Substitutions in a minibinder against a MarR family regulator

The target, a bacterial MarR family transcriptional regulator: MDATKRQITKIAREVNKLTLHTMRESGIGTGEFDLIHLVRHEPGISQKEISCRLNMDKGAVARRVASLEQKGYLIRRGNPADGRSQLLYATDKADTLKNSKASVEAAFYEWLIEELPEQEKADFLQILELLYLRSKTESRNGFPHVTKRLKDEGGRAEHPGPETLSGGEED

The starting design, a 78-residue minibinder: MTIEELEKNAKNINQQFGDQVAQLYEQFEDKLGLNKEKGLGPEADQAALQAYQSDLEEVYEDYLEDMQMLRAEYIESQ

The predicted pose of the binder on its target:
Amino acid sequence: MDATKRQITKIAREVNKLTLHTMRESGIGTGEFDLIHLVRHEPGISQKEISCRLNMDKGAVARRVASLEQKGYLIRRGNPADGRSQLLYATDKADTLKNSKASVEAAFYEWLIEELPEQEKADFLQILELLYLRSKTESRNGFPHVTKRLKDEGGRAEHPGPETLSGGEED
Amino acid sequence: MTIEELEKNAKNINQQFGDQVAQLYEQFEDKLGLNKEKGLGPEADQAALQAYQSDLEEVYEDYLEDMQMLRAEYIESQ
């Protein structure tokens, strides 16, 4: 029985909807966003360097560079040290993409908790940090406690259904 | 809730679903591109397809939940 009703997972999904909304409003996809963000921080980066840094195949890099150039977000210049490669630079238009994914997420969570009474907000944040640190320790050690629990529960697993508050059960 | 609010909220839910589907498809295409660049065989592509299908099902269930919640809110407000 999952007392959390998957709500931590579901809230993270809501945050992703906001992130995608902001990217759609800017007219670029998630792969393009990651690429132009890297170029903004490392002017003169090559497509090969982007492919390695973002773990993105050369075809995908080439398509996204071409798309961002067509949209006016970046330009290419010849590499005087290597005529086979081109150096990439973000244009002033790329400044309209200043919000990182992290800053968008922070804005959402700040808004989400701001109406809580101050004591409840403080208690929640303290508990959240405790749970976060516990989860990091568990994963770093290879999930020893959770996997043992799954083994012990394997002979009693009778409720495989969803753990969510489904609107279908309510009026 | 007014009928105008119902329509606006439904449009937003549809748009959010479309955004999520587009993201999942892009991730799937990127995985296929990496598999090809690494010279991996059809087993890797099949795994990518299965992950994509599983993620689509989850996003679709979320979409149905959002629409059901919207419907319930509208009915209760009448």

The site is largely helical and rich in positive charge. The binder's first helix runs past target Asn16, Lys17, Leu20, Arg24, Thr30 and Arg64 and reaches a loop carrying Asn55 and Asp57. Its second helix presents acidic side chains to target Arg6, Lys10, Arg13 and Lys17.

All structures and binding outcomes here come from computation, not measurement. Each design is made from, and compared with, the best so far, called the reference. Substitutions always refer to the binder.

1. Q: What do Q15M, D19N and E26L do to the starting design?

A: The design comes out far behind in the prediction. In the reference, binder Gln15 rests against target Arg24, while Asp19 and Glu26 form salt bridges with target Arg24 and Arg64. Neutralizing both acids plausibly removes that attraction, but the new complex cannot be modelled reliably.

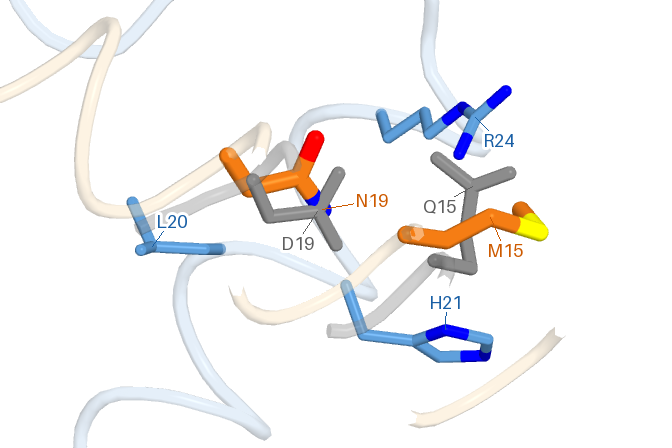
D19N and Q15M near target Leu20, His21 and Arg24, with old side chains gray, new ones orange and target residues blue. These views use one predicted model apiece and draw its polar contacts as dashes; the text goes by what most predictions agree on, which may be fewer bonds.

2. Q: How do D19P, E37K and D66E fare?

A: They underperform heavily in silico, leaving the binder's placement uncertain. Proline cannot keep Asp19's bridge to target Arg24 and tends to break helices. Lys37 reverses a charge beside target Asp57 and Lys58, and Glu66 lengthens an acid that paired with target Lys17. Any of these could contribute.

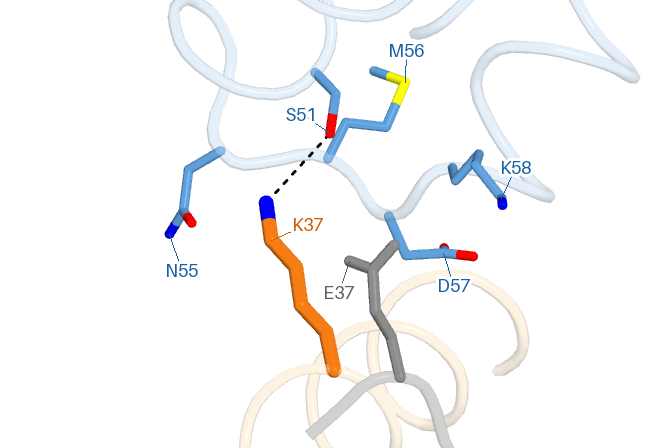
E37K near target Asn55, Asp57 and Lys58.

3. Q: What follows from Q16W, L34S and D62Y?

A: A much weaker binder is expected, and no dependable arrangement emerges. Binder Asp62 bridged target Arg13 and Lys17, which uncharged tyrosine cannot do. Tryptophan also adds bulk where Gln16 met target Lys17, and serine shortens the side chain that lay against target Asn55 and Asp57.

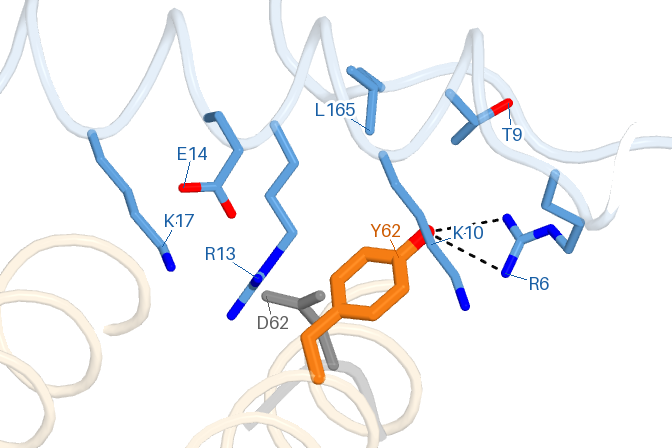
D62Y near target Lys10, Arg13, Glu14 and Lys17.

4. Q: What about N14D, F17Y and M67Y?

A: This design comes out ahead in the prediction and becomes the reference. None of these positions touches the target consistently, before or after. The only new feature, binder Glu37 nearing the like-charged target Asp57, does not explain the gain. An effect on the binder's own fold is possible.

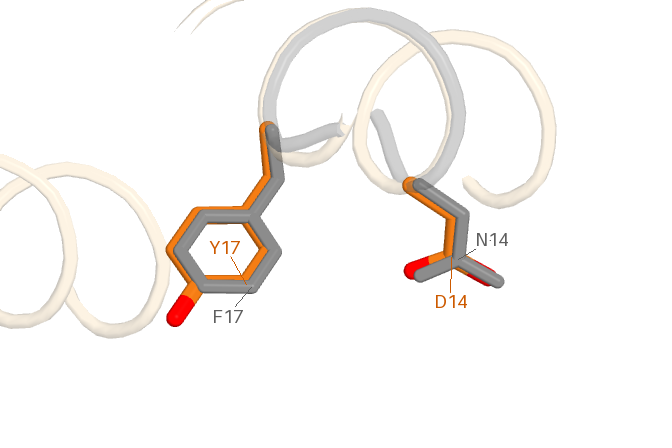
N14D and F17Y, with no target residue close enough to show.

5. Q: What is the effect of E57Q, Q68E and E76A?

A: The prediction is essentially level, so the reference stays. All three lie in the second helix, and neither the old nor the new side chains engage the target.

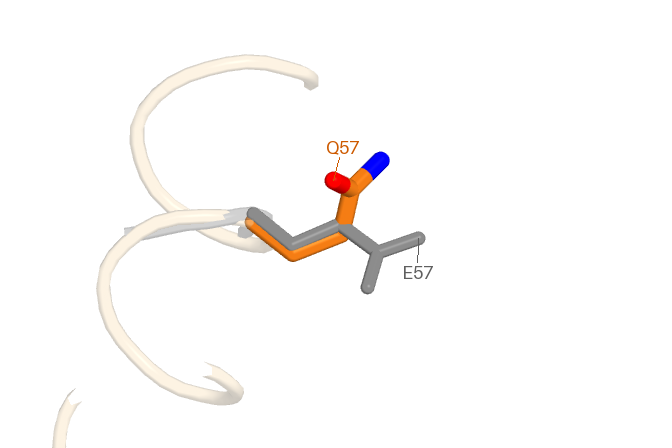
E57Q, with no target residue within drawing range.

6. Q: How does the combination Y25K, E37Q and E57Q perform?

A: It outperforms the reference in silico and replaces it. Binder Gln37 still lies against target Asp57 and hydrogen-bonds to the backbone of target Lys58, but no longer sets one negative charge beside another. That relief may help, though it is not tested alone. Binder positions 25 and 57 remain out of contact.

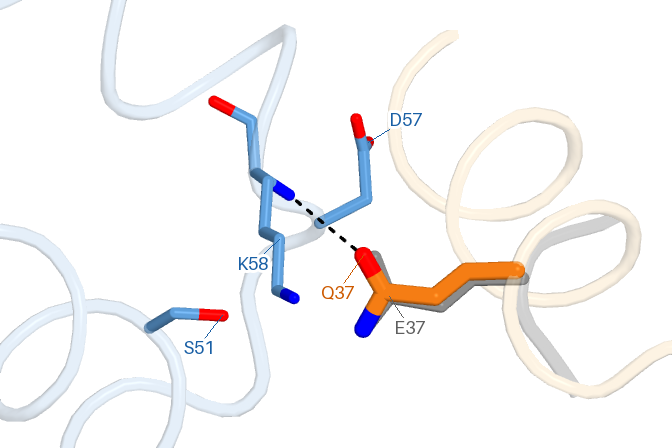
E37Q beside target Ser51, Asp57 and Lys58.

7. Q: What happens with D19E, D55E and D62E?

A: The design is expected to be a weaker binder. Binder Glu19 keeps its contacts with target Leu20 and Arg24, and position 55 makes none. Glu62 retains the bridge to target Arg13 and now touches Lys10, but loses the bridge to Lys17. This suggests that an acid's length matters as well as its charge.

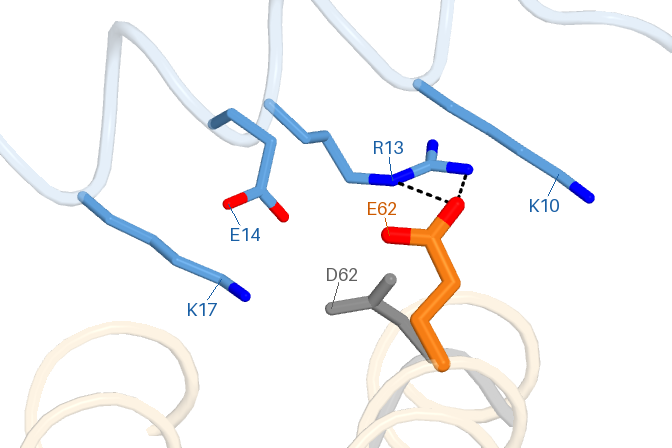
D62E among target Lys10, Arg13, Glu14 and Lys17.

8. Q: Where do G33F, Q37R and E58W leave the design?

A: Far behind in the prediction, with the binder shifted. Trp58 lies against target Arg6 and Arg13 but cannot reproduce glutamate's salt bridges. Arg37 gives up the hydrogen bond to target Lys58, while Phe33 presses against target Asp57. Binder Asp62 also loses target Arg13, so added bulk seems a poor exchange for charge pairing.

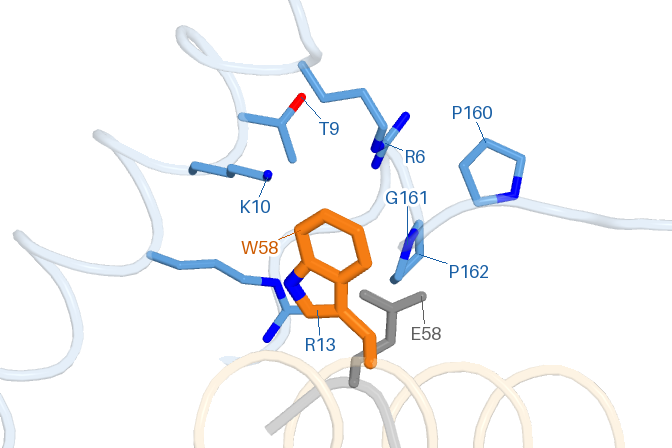
E58W near target Arg6, Lys10 and Arg13.

9. Q: Do L6F, E7K and A10G change anything?

A: Little changes in silico, and the reference is kept. These positions, early in the first helix, stay clear of the target, which may be why even a charge reversal is tolerated.

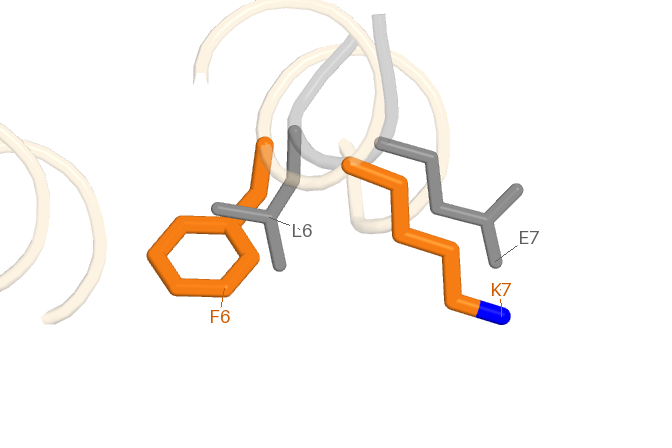
L6F and E7K, with no target residue near enough to draw.

10. Q: What comes of D19Y, G33H and L34N?

A: Predicted binding is much weaker, and the binder moves. Tyr19 still touches target Arg24 but loses the salt bridge and the contact with Leu20. His33 meets target Asp57 and Asn34 hydrogen-bonds to target Asn55. These gains apparently fail to compensate, especially as binder Gln37 also loses its hydrogen bond to target Lys58.

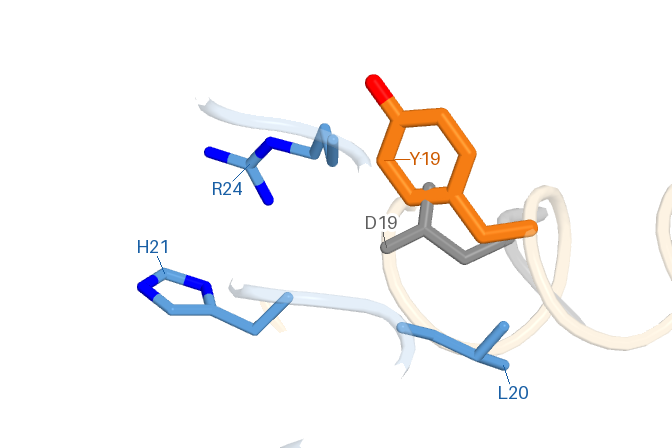
D19Y beside target Leu20, His21 and Arg24.

11. Q: How does a design with G33A, E65Y and D66E compare?

A: It underperforms by a wide margin in silico. Tyr65 loses glutamate's bridge to target Lys10, Glu66 keeps its bridge to target Lys17, and Ala33 makes fuller contact with target Asp57 than glycine did. Binder Asp62, though unchanged, lets go of target Arg13, which may be an important part of the cost.

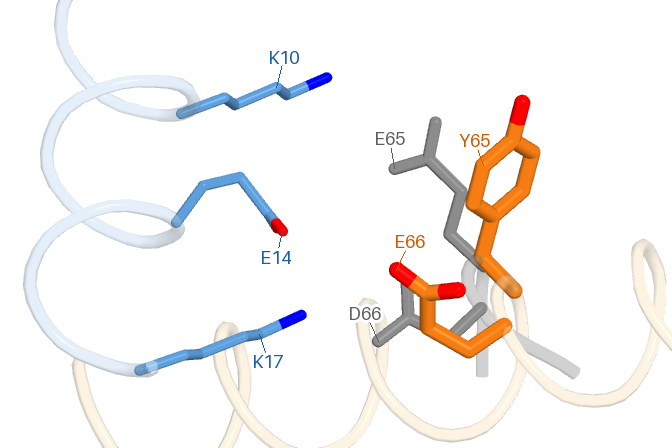
D66E and E65Y near target Lys10, Glu14 and Lys17.

12. Q: What do E26R, D55E and E58L bring?

A: A large setback in the prediction, and a displaced binder. Glu26 paired with target Arg64 and hydrogen-bonded to the backbone of target Gly31; arginine does neither, perhaps repelled by Arg64. Leu58 merely grazes target Arg13, giving up the bridges to it and Arg6. Binder Asp62 loses its Arg13 bridge too, while position 55 stays uninvolved.

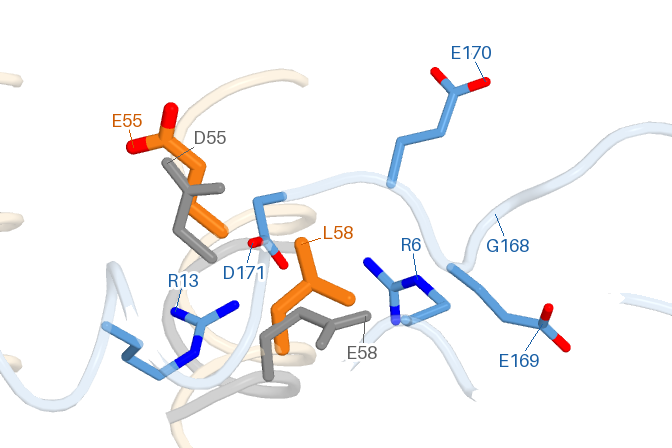
E58L and D55E, with target Arg6, Arg13 and Gly168 to Asp171.

13. Q: And D19Y with D55Q and E65F?

A: This is expected to be a far weaker binder, and its position on the target is unresolved. Aromatic rings replace the acids that paired with target Arg24 and Lys10, so lost charge attraction is a plausible cause. Binder Asp55 had no lasting contact to lose.

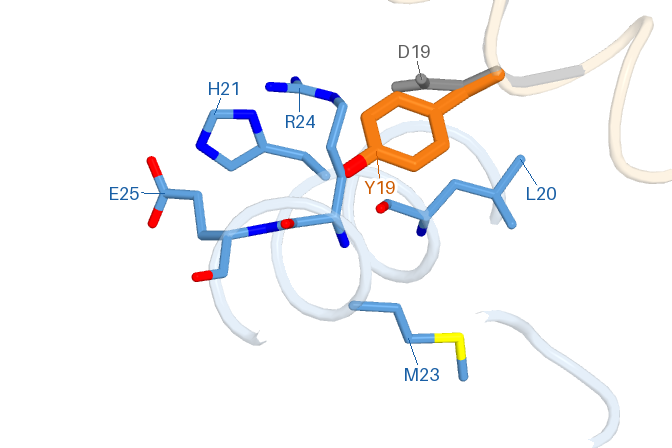
D19Y near target Leu20, His21 and Arg24, with the variant laid onto the earlier design's pose.

14. Q: What is the result of Q15L, Q23A and E65D?

A: The design draws about level in the prediction and is not carried forward. Leu15 only brushes target Arg24. Ala23 keeps touching target Leu20 but drops the hydrogen bond to Asn16, and the shorter Asp65 no longer bridges to target Lys10. These contacts appear dispensable, so losing Lys10 is unlikely to explain designs 11 and 13 by itself.

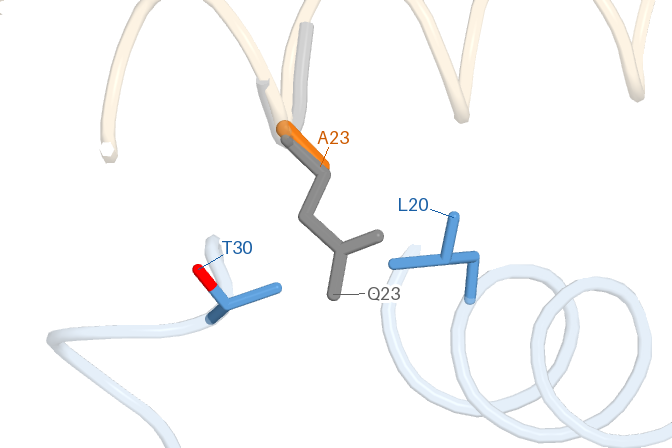
Q23A near target Leu20 and Thr30, with the old binder laid onto the new pose.

15. Q: What do K8E, N9Q and D55G do?

A: Expected binding is about the same, and the reference stands. None of these side chains, old or new, holds a contact with the target.

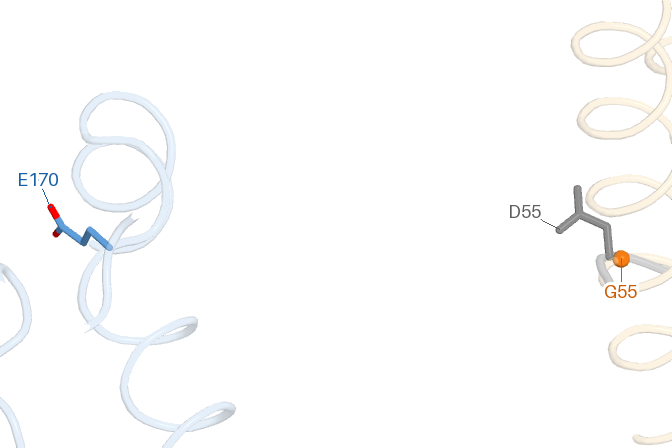
D55G with target Glu170.

16. Q: How do L34K, D55A and E58L turn out?

A: They fall far behind in silico, without a trustworthy model of the complex. Leucine again removes the acid that bridged target Arg6 and Arg13, and lysine puts a charge where Leu34 rested against target Asn55. Since position 55 tolerated glycine, the other two substitutions are likelier causes.

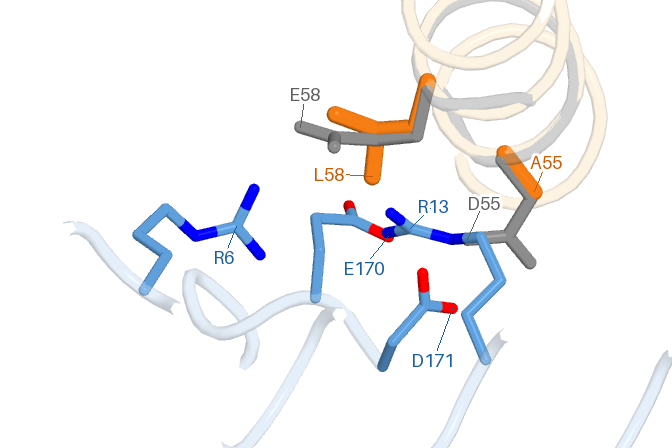
E58L and D55A with target Arg6, Arg13, Glu170 and Asp171, the variant laid onto the earlier design's pose.

17. Q: What happens with Q20M, K25Y and Q37E?

A: The prediction hardly moves, so the reference remains. Met20 extends glutamine's contact with target Lys17 to Arg13 and Leu20. Tyr25 stays out of contact, while Glu37 keeps the Lys58 hydrogen bond and restores the like-charge approach to target Asp57. Either methionine offsets these two reversions, or they matter little.

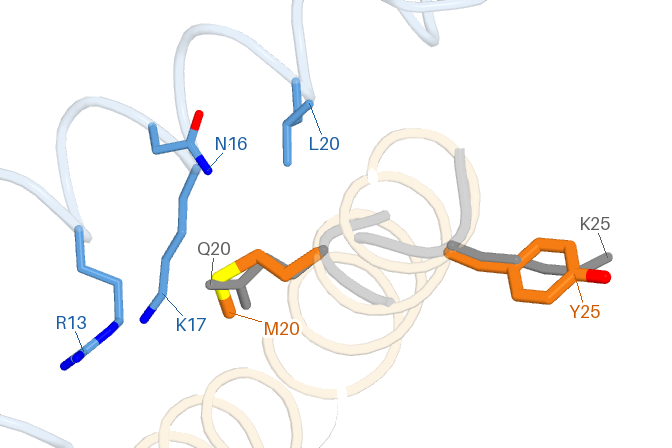
Q20M and K25Y, with target Arg13, Asn16, Lys17 and Leu20.

18. Q: What is the outcome of E26L, L34M and E58D?

A: The design comes out behind in the prediction. Leu26 loses the bridge to target Arg64 and the hydrogen bond to Gly31. The shorter Asp58 reaches target Arg6 but not Arg13, and binder Asp30 now approaches the like-charged target Asp57. Met34 spreads across target Asn55, Met56 and Asp57, apparently without making up the difference.

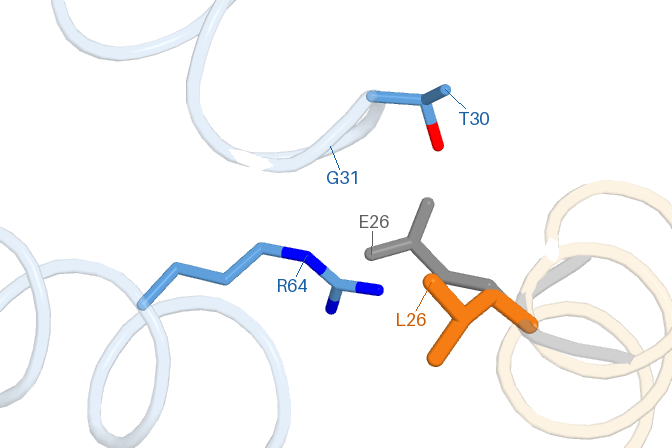
E26L near target Thr30, Gly31 and Arg64.

The best overall is design 6, which carries N14D, F17Y, Y25K, E37Q, E57Q and M67Y and is expected to be a stronger binder than the start, with a confidently modelled interface: MTIEELEKNAKNIDQQYGDQVAQLKEQFEDKLGLNKQKGLGPEADQAALQAYQSDLQEVYEDYLEDYQMLRAEYIESQ

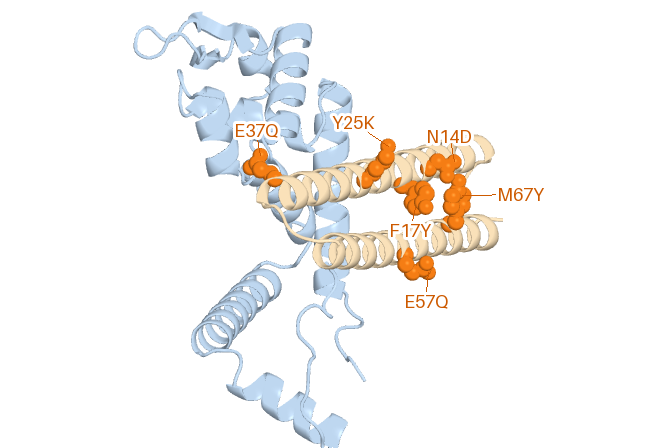
The final complex, with the target pale blue, the binder pale orange and side chains that differ from the start as orange spheres.

The predictions favor acids facing this target's basic side chains: binder Asp19 against Arg24, Glu26 and Asp30 against Arg64, Glu58 against Arg6 and Arg13, Asp62 against Arg13 and Lys17, and Asp66 against Lys17. Length appears to count at 58 and 62. Every design altering 19, 26, 58, 62 or 66 falls behind, although no substitution is tested alone.

Near the target's Asp57 loop, the predictions favor keeping Gly33 and Leu34, with glutamine, or possibly glutamate, at 37 to hydrogen-bond to the Lys58 backbone. Binder positions 15, 20 and 23 accept some nonpolar replacements, and 65 accepts aspartate. The changes to avoid are neutralizing or reversing the main acids, enlarging Gly33, and placing positive charge at 34 or 37 or aromatic rings at 65.